Engineer: An arginine stands out in a loop of this site, two places along from an aspartate. The target is a glyoxalase from Anaerolineae bacterium, possibly just one domain of it, and the binder is a nanobody, numbered sequentially along its chain.

The target sequence is MFISGVHHIQLTAPPGCEPDARAFYIGLLGLDEIPKPRSLQDRGGVWFRTGNCDLHISPRENDTPPGTNWHVALRVKNAEALRRKLQEAGARIDPAPEIPGWKRFFGYDPFGNKLEFLEIA

The starting nanobody is QVQLAETGGGLVQPGGARTLSCAASESLIFFYKVGWYRQAPGKPRELVAEIKRADRTKYGDSLKGRFTISRDNAANTVNLQMNNLAPEDTALYYCNAVRSFRGGEEDYWGQGTQVTVSS

Modelled complex:
Amino acid sequence: MFISGVHHIQLTAPPGCEPDARAFYIGLLGLDEIPKPRSLQDRGGVWFRTGNCDLHISPRENDTPPGTNWHVALRVKNAEALRRKLQEAGARIDPAPEIPGWKRFFGYDPFGNKLEFLEIA
Amino acid sequence: QVQLAETGGGLVQPGGARTLSCAASESLIFFYKVGWYRQAPGKPRELVAEIKRADRTKYGDSLKGRFTISRDNAANTVNLQMNNLAPEDTALYYCNAVRSFRGGEEDYWGQGTQVTVSS
Repeated sequence: MFISGVHHIQLTAPPGCEPDARAFYIGLLGLDEIPKPRSLQDRGGVWFRTGNCDLHISPRENDTPPGTNWHVALRVKNAEALRRKLQEAGARIDPAPEIPGWKRFFGYDPFGNKLEFLEIA
Repeated sequence: QVQLAETGGGLVQPGGARTLSCAASESLIFFYKVGWYRQAPGKPRELVAEIKRADRTKYGDSLKGRFTISRDNAANTVNLQMNNLAPEDTALYYCNAVRSFRGGEEDYWGQGTQVTVSS
């Protein structure tokens, strides 16, 4: 078949976002940064590994937050521990509607991108 | 909740310099905008300097060049370097932080630190 999977997800942020992106995605979420291809070094931004799919934070002029329900969902090994860590750091946390067997919540990165964090037993 | 604590105020001679610092109780990366305002007696509060994500700055009229705002995410502080101070710079200086979310903004303010330029 033609589609074999999702390769990466791109989120946007204001130009110069890289320090704040690293503070959140590395410092709070514990992701690893991955190098950008040499051909893209001049474009800004920072890339992270999330397992089998990469996450790109890409700078854009006049960046605005996405619409109300657009979000990326990330698998988490201990959702409650991450929720507390993010809340203590000052991240906005929203509850998520119950799905049996799932521990989940919504959070926002420094740029207003909505993220779902979920742990499935 | 969010607490902002200003330091660095005091008495300064004309032509002098001073750095104000604002310490935040939560990580600065979650504030859309942080900055400094000032209010002299009998005058409205006015913008001195603000800094947004990506270090995008804005200054009050005629202050650019004399005043420089910066932030230090590791120290969790917002700093205002003030040079060539004059008596008209005498005011109570307030730290401000703004958190943005869907449908609105939340403003947080410090108690202020007094800067007095004497002759």

Analyst: All the structures and binding effects here are computed, and only experiments could confirm them.

Engineer: What do R53V and A54S do in the binder's CDR2?

Analyst: The variant is predicted to bind worse. Neither it nor the start has a reliable placement on the target, so the comparison is uncertain and contacts cannot explain it. The start remains the parent sequence.

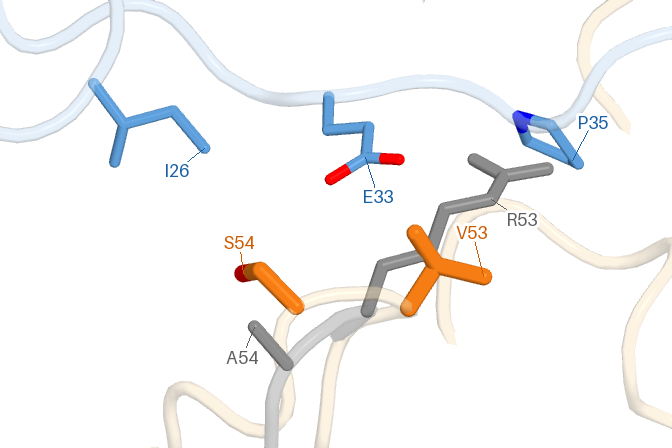
R53V and A54S near target I26, E33 and P35, with the old binder laid onto the new pose, old side chains gray, new ones orange and target residues blue. Dashes in these pictures mark polar contacts in a single prediction; the text goes by what most predictions agree on, which may be fewer bonds.

Engineer: And R53I, with F101N in CDR3?

Analyst: Computed binding goes down, so both are dropped. A charge and an aromatic ring go together, but with the pose still unsettled, neither loss can be blamed.

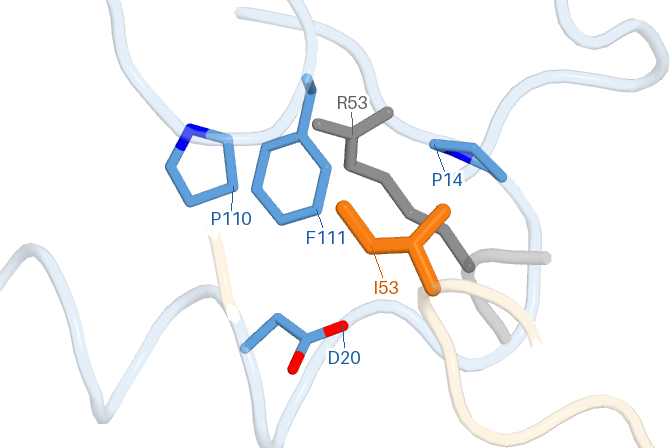
R53I with target P14, D20, P110 and F111.

Engineer: Suppose R53I comes with R56G instead.

Analyst: That variant is less likely to bind, by the model, and is set aside. CDR2 gives up positive charge and gains flexibility, with no trustworthy interface to show whether either matters.

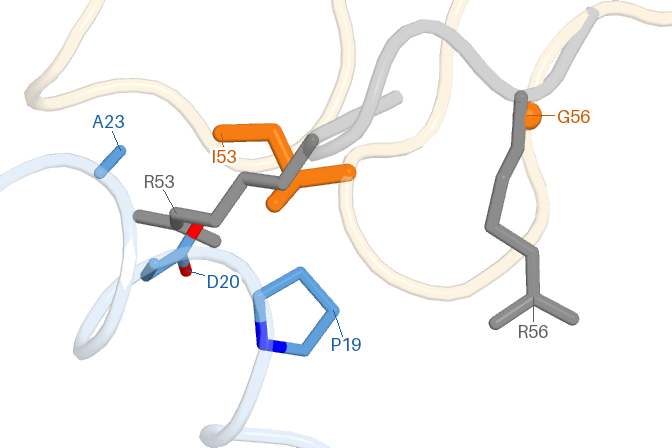
R53I and R56G near target P19, D20 and A23, with the old binder laid onto the new pose.

Engineer: How about R53Y with F101I?

Analyst: It is predicted to bind worse, and the parent sequence stays. CDR2 gains a ring while CDR3 loses one, but the placement is too doubtful to separate their effects.

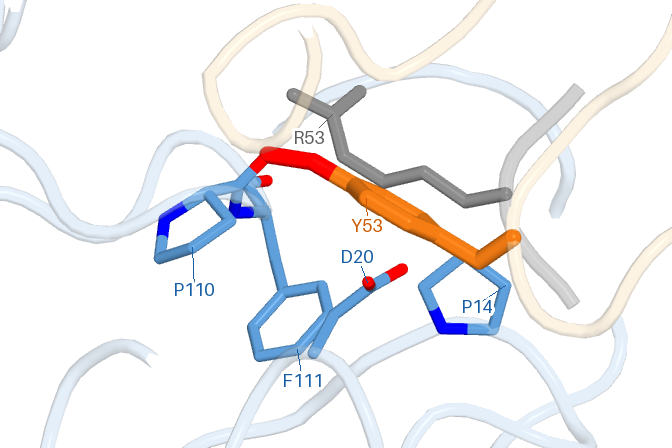
R53Y with target P14, D20, P110 and F111.

Engineer: What does I29V do in CDR1?

Analyst: Computed binding drops, so isoleucine stays. Valine is one carbon shorter and might fill less space, though no dependable pose supports that guess.

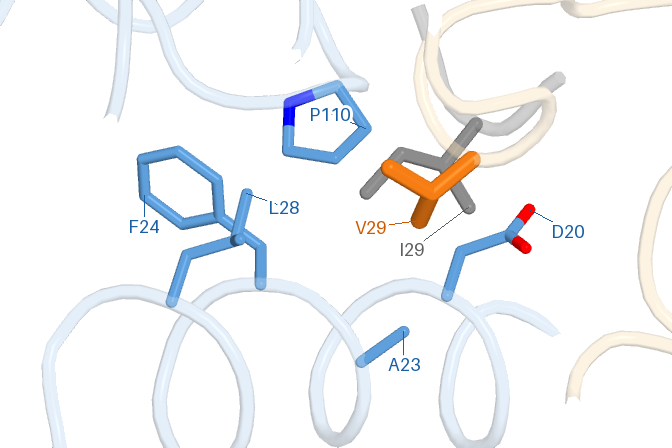
I29V with target D20, A23, F24, L28 and P110.

Engineer: And A54T alone?

Analyst: The model makes it less likely to bind, and it is discarded. Threonine adds a branch and a hydroxyl, but again the docking is too uncertain to give a reason.

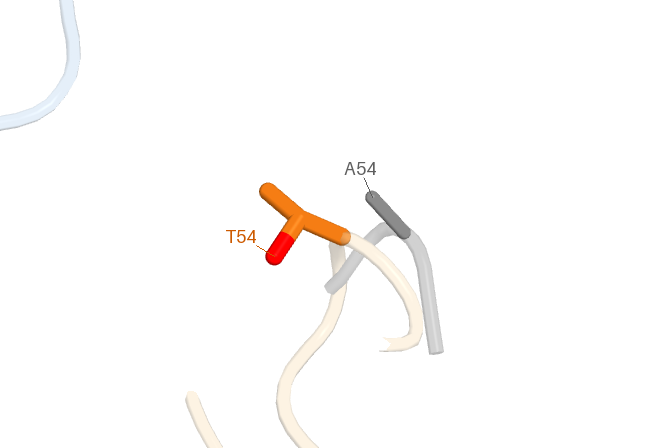
A54T, with the old binder laid onto the new pose and no target residue close enough to draw.

Engineer: What happens with A54G and F101R?

Analyst: This variant is predicted to bind better and becomes the parent sequence. It also settles into a credible pose. Binder G54 brushes target P15 and G16, while binder R101 lies against target R92 and hydrogen-bonds to the backbone of G90. Glycine may let CDR2 approach the target loop closely, and arginine offers a long-reaching donor, but the credit cannot be divided between them.

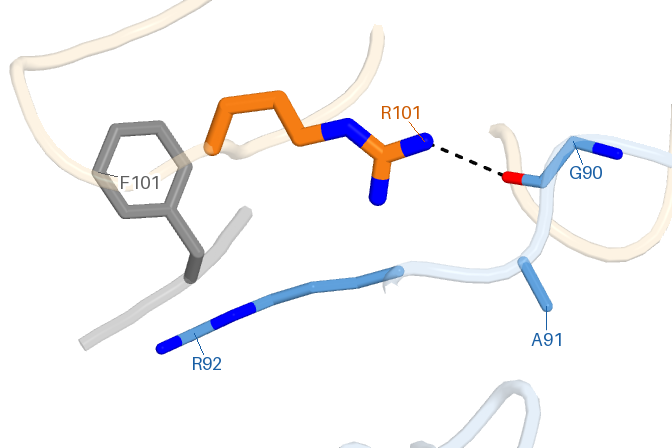
F101R with target G90, A91 and R92.

Engineer: On that background, what about E26K in CDR1 and S100Y in CDR3?

Analyst: Computed binding goes up, and both are carried forward. Binder K26 rests on target A89 and G90, as the glutamate did, and adds a hydrogen bond to the backbone of E88. The serine at 100 had no lasting contact, whereas tyrosine reaches target D63, T64 and P65.

Elsewhere, binder K52 forms a salt bridge with target D63, and binder R53 with target D20. Binder R101 loses its bond to G90, and binder R102 its bridge to D94. Either the charge reversal near an acidic residue or the added ring surface could be responsible for the net gain.

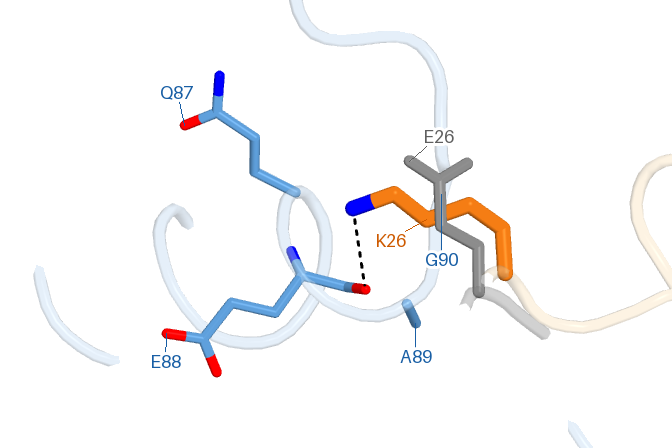
E26K with target Q87, E88, A89 and G90.

Engineer: What comes of K52R in CDR2?

Analyst: Predicted binding is about the same, so the parent sequence keeps lysine. Either side chain bridges to target D63, suggesting that the positive charge matters more than its shape. Binder R102 regains its bridge to target D94 without evident benefit.

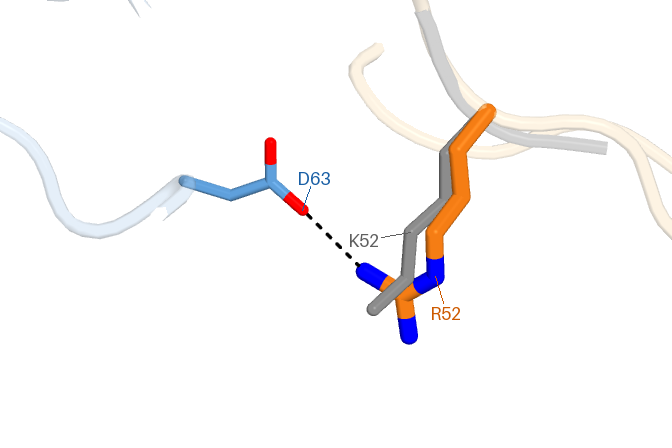
K52R with target D63.

Engineer: And R53I together with G54N?

Analyst: The variant is predicted to bind far worse and is rejected. It no longer has a reliable pose. Binder R53 lay against target D20, P110 and F111, with a salt bridge to D20 and a hydrogen bond to the P110 backbone. An isoleucine side chain can make neither polar link, and asparagine may crowd target P15 and G16 where glycine fitted. Either could account for the loss.

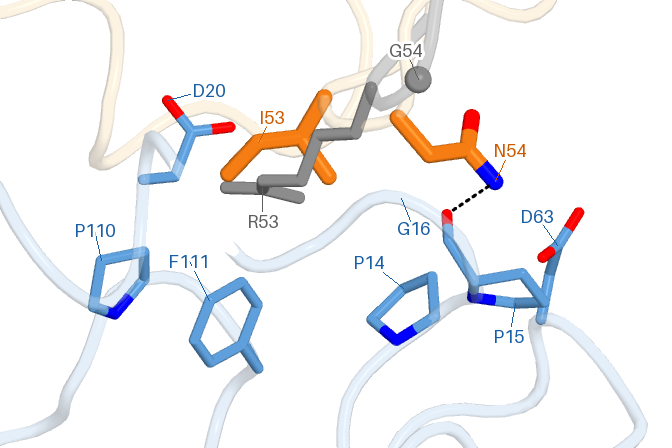
R53I and G54N with target P14, P15, G16, D20, D63, P110 and F111.

Engineer: What about S27Y in CDR1 with G54F?

Analyst: Computed binding falls sharply and the placement becomes unreliable, so neither is kept. Binder S27 was hydrogen-bonded to target A89, backbone to backbone, and G54 just grazed P15 and G16. Both spots may lack room for a ring. Every variant with a side chain at 54 lacks a dependable pose, which fits a need for glycine without proving it.

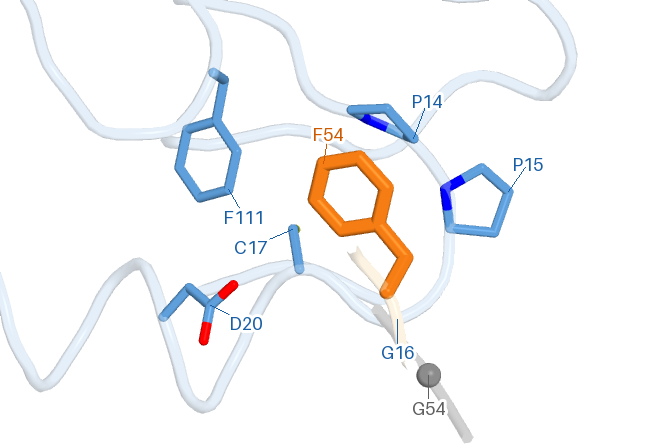
G54F with target P14, P15, G16, C17, D20 and F111.

Engineer: How does R53Y fare by itself?

Analyst: It is more likely to bind, by the model, and gives the new parent sequence. Tyrosine gives up the salt bridge to target D20 but still lies against D20 and F111, keeps the hydrogen bond to the P110 backbone, and reaches P14. Binder R56 now meets target P15, and binder Y100 adds packing on P14 and a bond to the D63 backbone, although binder I29 leaves D20.

A ring with a hydroxyl seems to suit this proline-rich patch, offering both flat surface and a donor. The same replacement was predicted to bind worse alongside F101I in the starting sequence, so its value apparently depends on the rest of the binder.

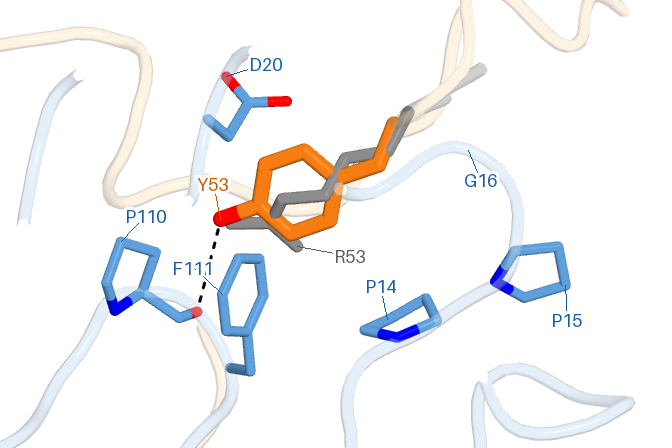
R53Y with target P14, P15, G16, D20, P110 and F111.

Engineer: What do F30H in CDR1 and Y100V do?

Analyst: This variant is far less likely to bind, by the model, and the parent sequence stands. No convincing pose survives. Binder F30 sat in a largely nonpolar patch formed by target F24, L28, A89, G90, A91 and P110, where histidine is probably too polar. Binder Y100 covered target P14, D63, P65 and F111 and bonded to the D63 backbone, whereas valine is short and has no hydroxyl. Their separate costs are unknown.

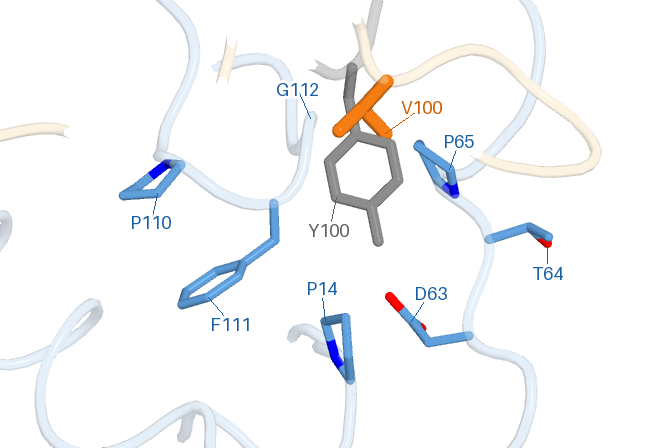
Y100V with target P14, D63, T64, P65, P110, F111 and G112.

Engineer: And E106D in CDR3?

Analyst: Computed binding is essentially unchanged, and glutamate stays. It had no persistent contact, and aspartate only skims target R92. The charge is conserved at what looks like the edge of the interface.

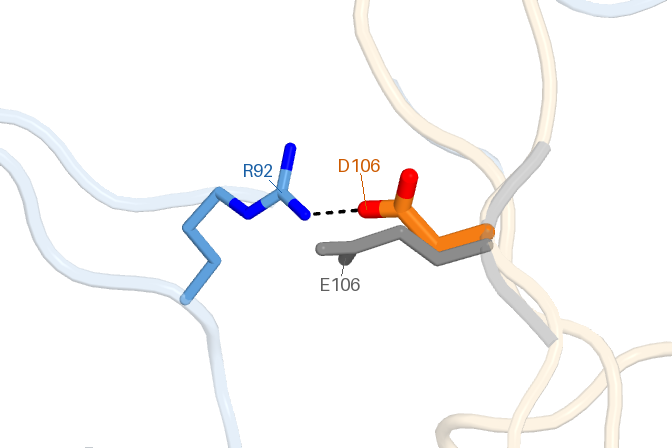
E106D with target R92.

Engineer: What about K26W with R101Y?

Analyst: The pair is predicted to bind better, and both enter the parent sequence. Binder W26 lies on target A89 and G90 as lysine did, but with a broader face. Binder R101 had only a glancing contact with target R92. Tyrosine packs against target R92, D94 and Y108, and hydrogen-bonds to R92 and D94. A neutral ring plausibly suits an arginine neighbor better than another positive charge does, though the tryptophan may contribute too.

Binder Y53 also adds packing on target P110, binder R102 leaves target T68, and binder R99 comes up against target R92, bringing like charges together.

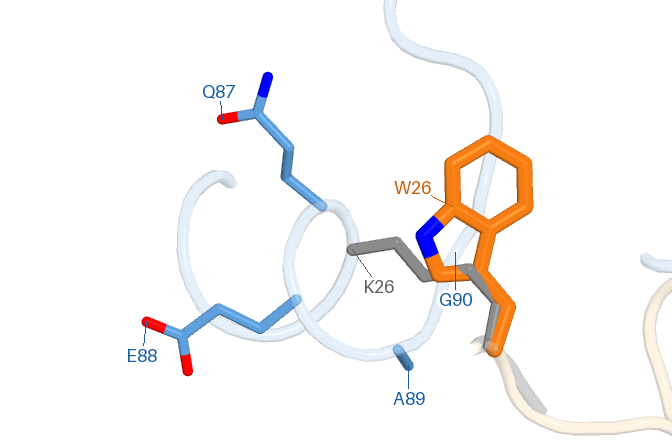
K26W with target Q87, E88, A89 and G90.

Engineer: What follows from Y32L in CDR1 and Y53D?

Analyst: Computed binding goes down steeply, and both are discarded. Binder Y32 rested on target D63, but leucine makes no stable contact. Aspartate at 53 keeps only P14, losing the packing on target D20, P110 and F111 and the bond to the P110 backbone. It also puts negative charge near target D63. Binder R56 and R99 lose contacts too. Lost ring surface and charge repulsion are likely causes, though the replacements are not separated.

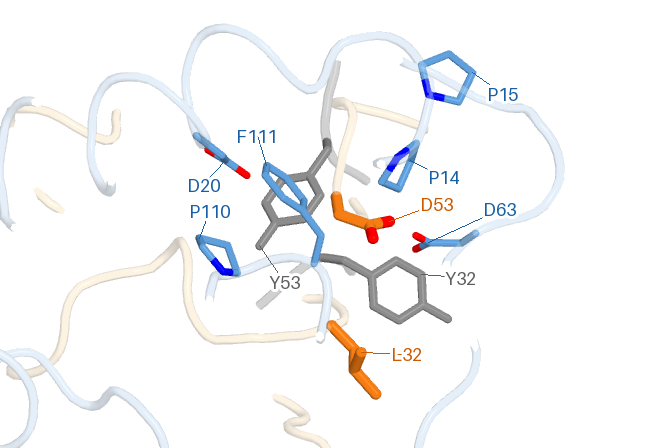
Y53D and Y32L with target P14, P15, D20, D63, P110 and F111.

Engineer: And R99Q in CDR3?

Analyst: It is predicted to bind better and is kept. Glutamine preserves the arginine's hydrogen bond to the target G90 backbone and its packing on target R92, without the positive charge. Relief of that repulsion is the likely explanation. Target R92 also gains packing from binder W26 and a hydrogen bond from the binder's own Y108, while losing its bond to binder Y101.

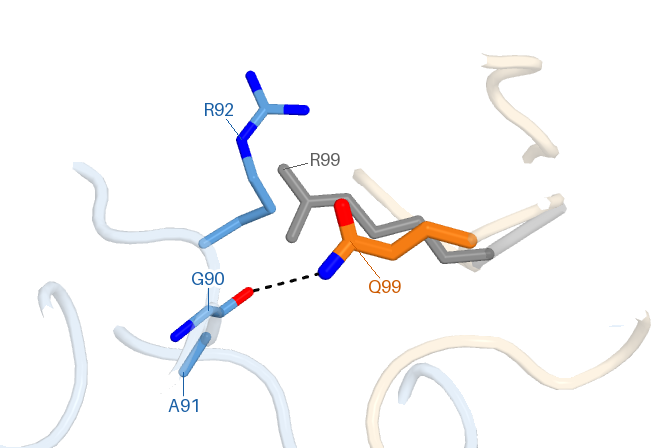
R99Q with target G90, A91 and R92.

Engineer: Which design comes out best overall?

Analyst: That last variant, which carries E26W, R53Y, A54G, R99Q, S100Y and F101Y relative to the start. It is predicted to bind far better than the start, with a confidently modelled interface.

Its sequence is QVQLAETGGGLVQPGGARTLSCAASWSLIFFYKVGWYRQAPGKPRELVAEIKYGDRTKYGDSLKGRFTISRDNAANTVNLQMNNLAPEDTALYYCNAVQYYRGGEEDYWGQGTQVTVSS

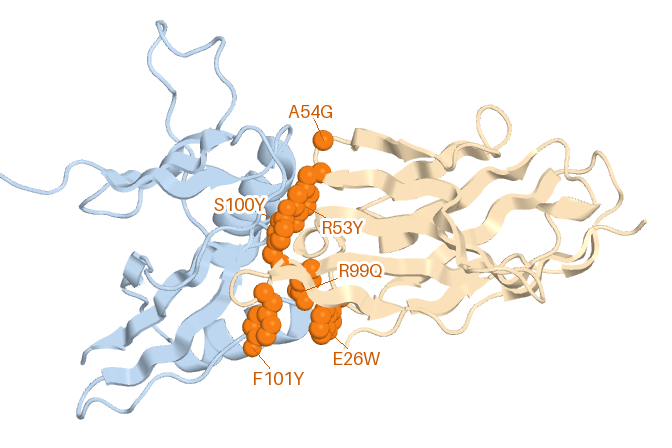
The whole final complex, with the target pale blue, the binder pale orange and the side chains that differ from the start as orange spheres.

Engineer: So what does this target want from a binder?

Analyst: The predictions favor nonpolar residues at binder 29 and 30, against target F24 and P110, and tyrosines at 53 and 100, which cover P14 and F111 while bonding to the target backbone. Serine at 27 and glycine at 54 go with close backbone-to-backbone bonds to target A89 and G16.

Around target R92, they favor neutral rings and hydrogen-bonding groups, as in binder W26, Q99, Y101 and Y108, with binder E106 supplying an opposite charge. Positive residues fit beside the target's aspartates: binder K52 and R56 at D63, framework R71 at D20, and R102 at D94.

They argue against positive charge at binder 99, an acid or short branched side chain at 53, bulk at 27 or 54, and giving up the phenylalanine at 30 or the tyrosines at 32 and 100. Most of those warnings come from paired replacements, so they are less certain for any single position.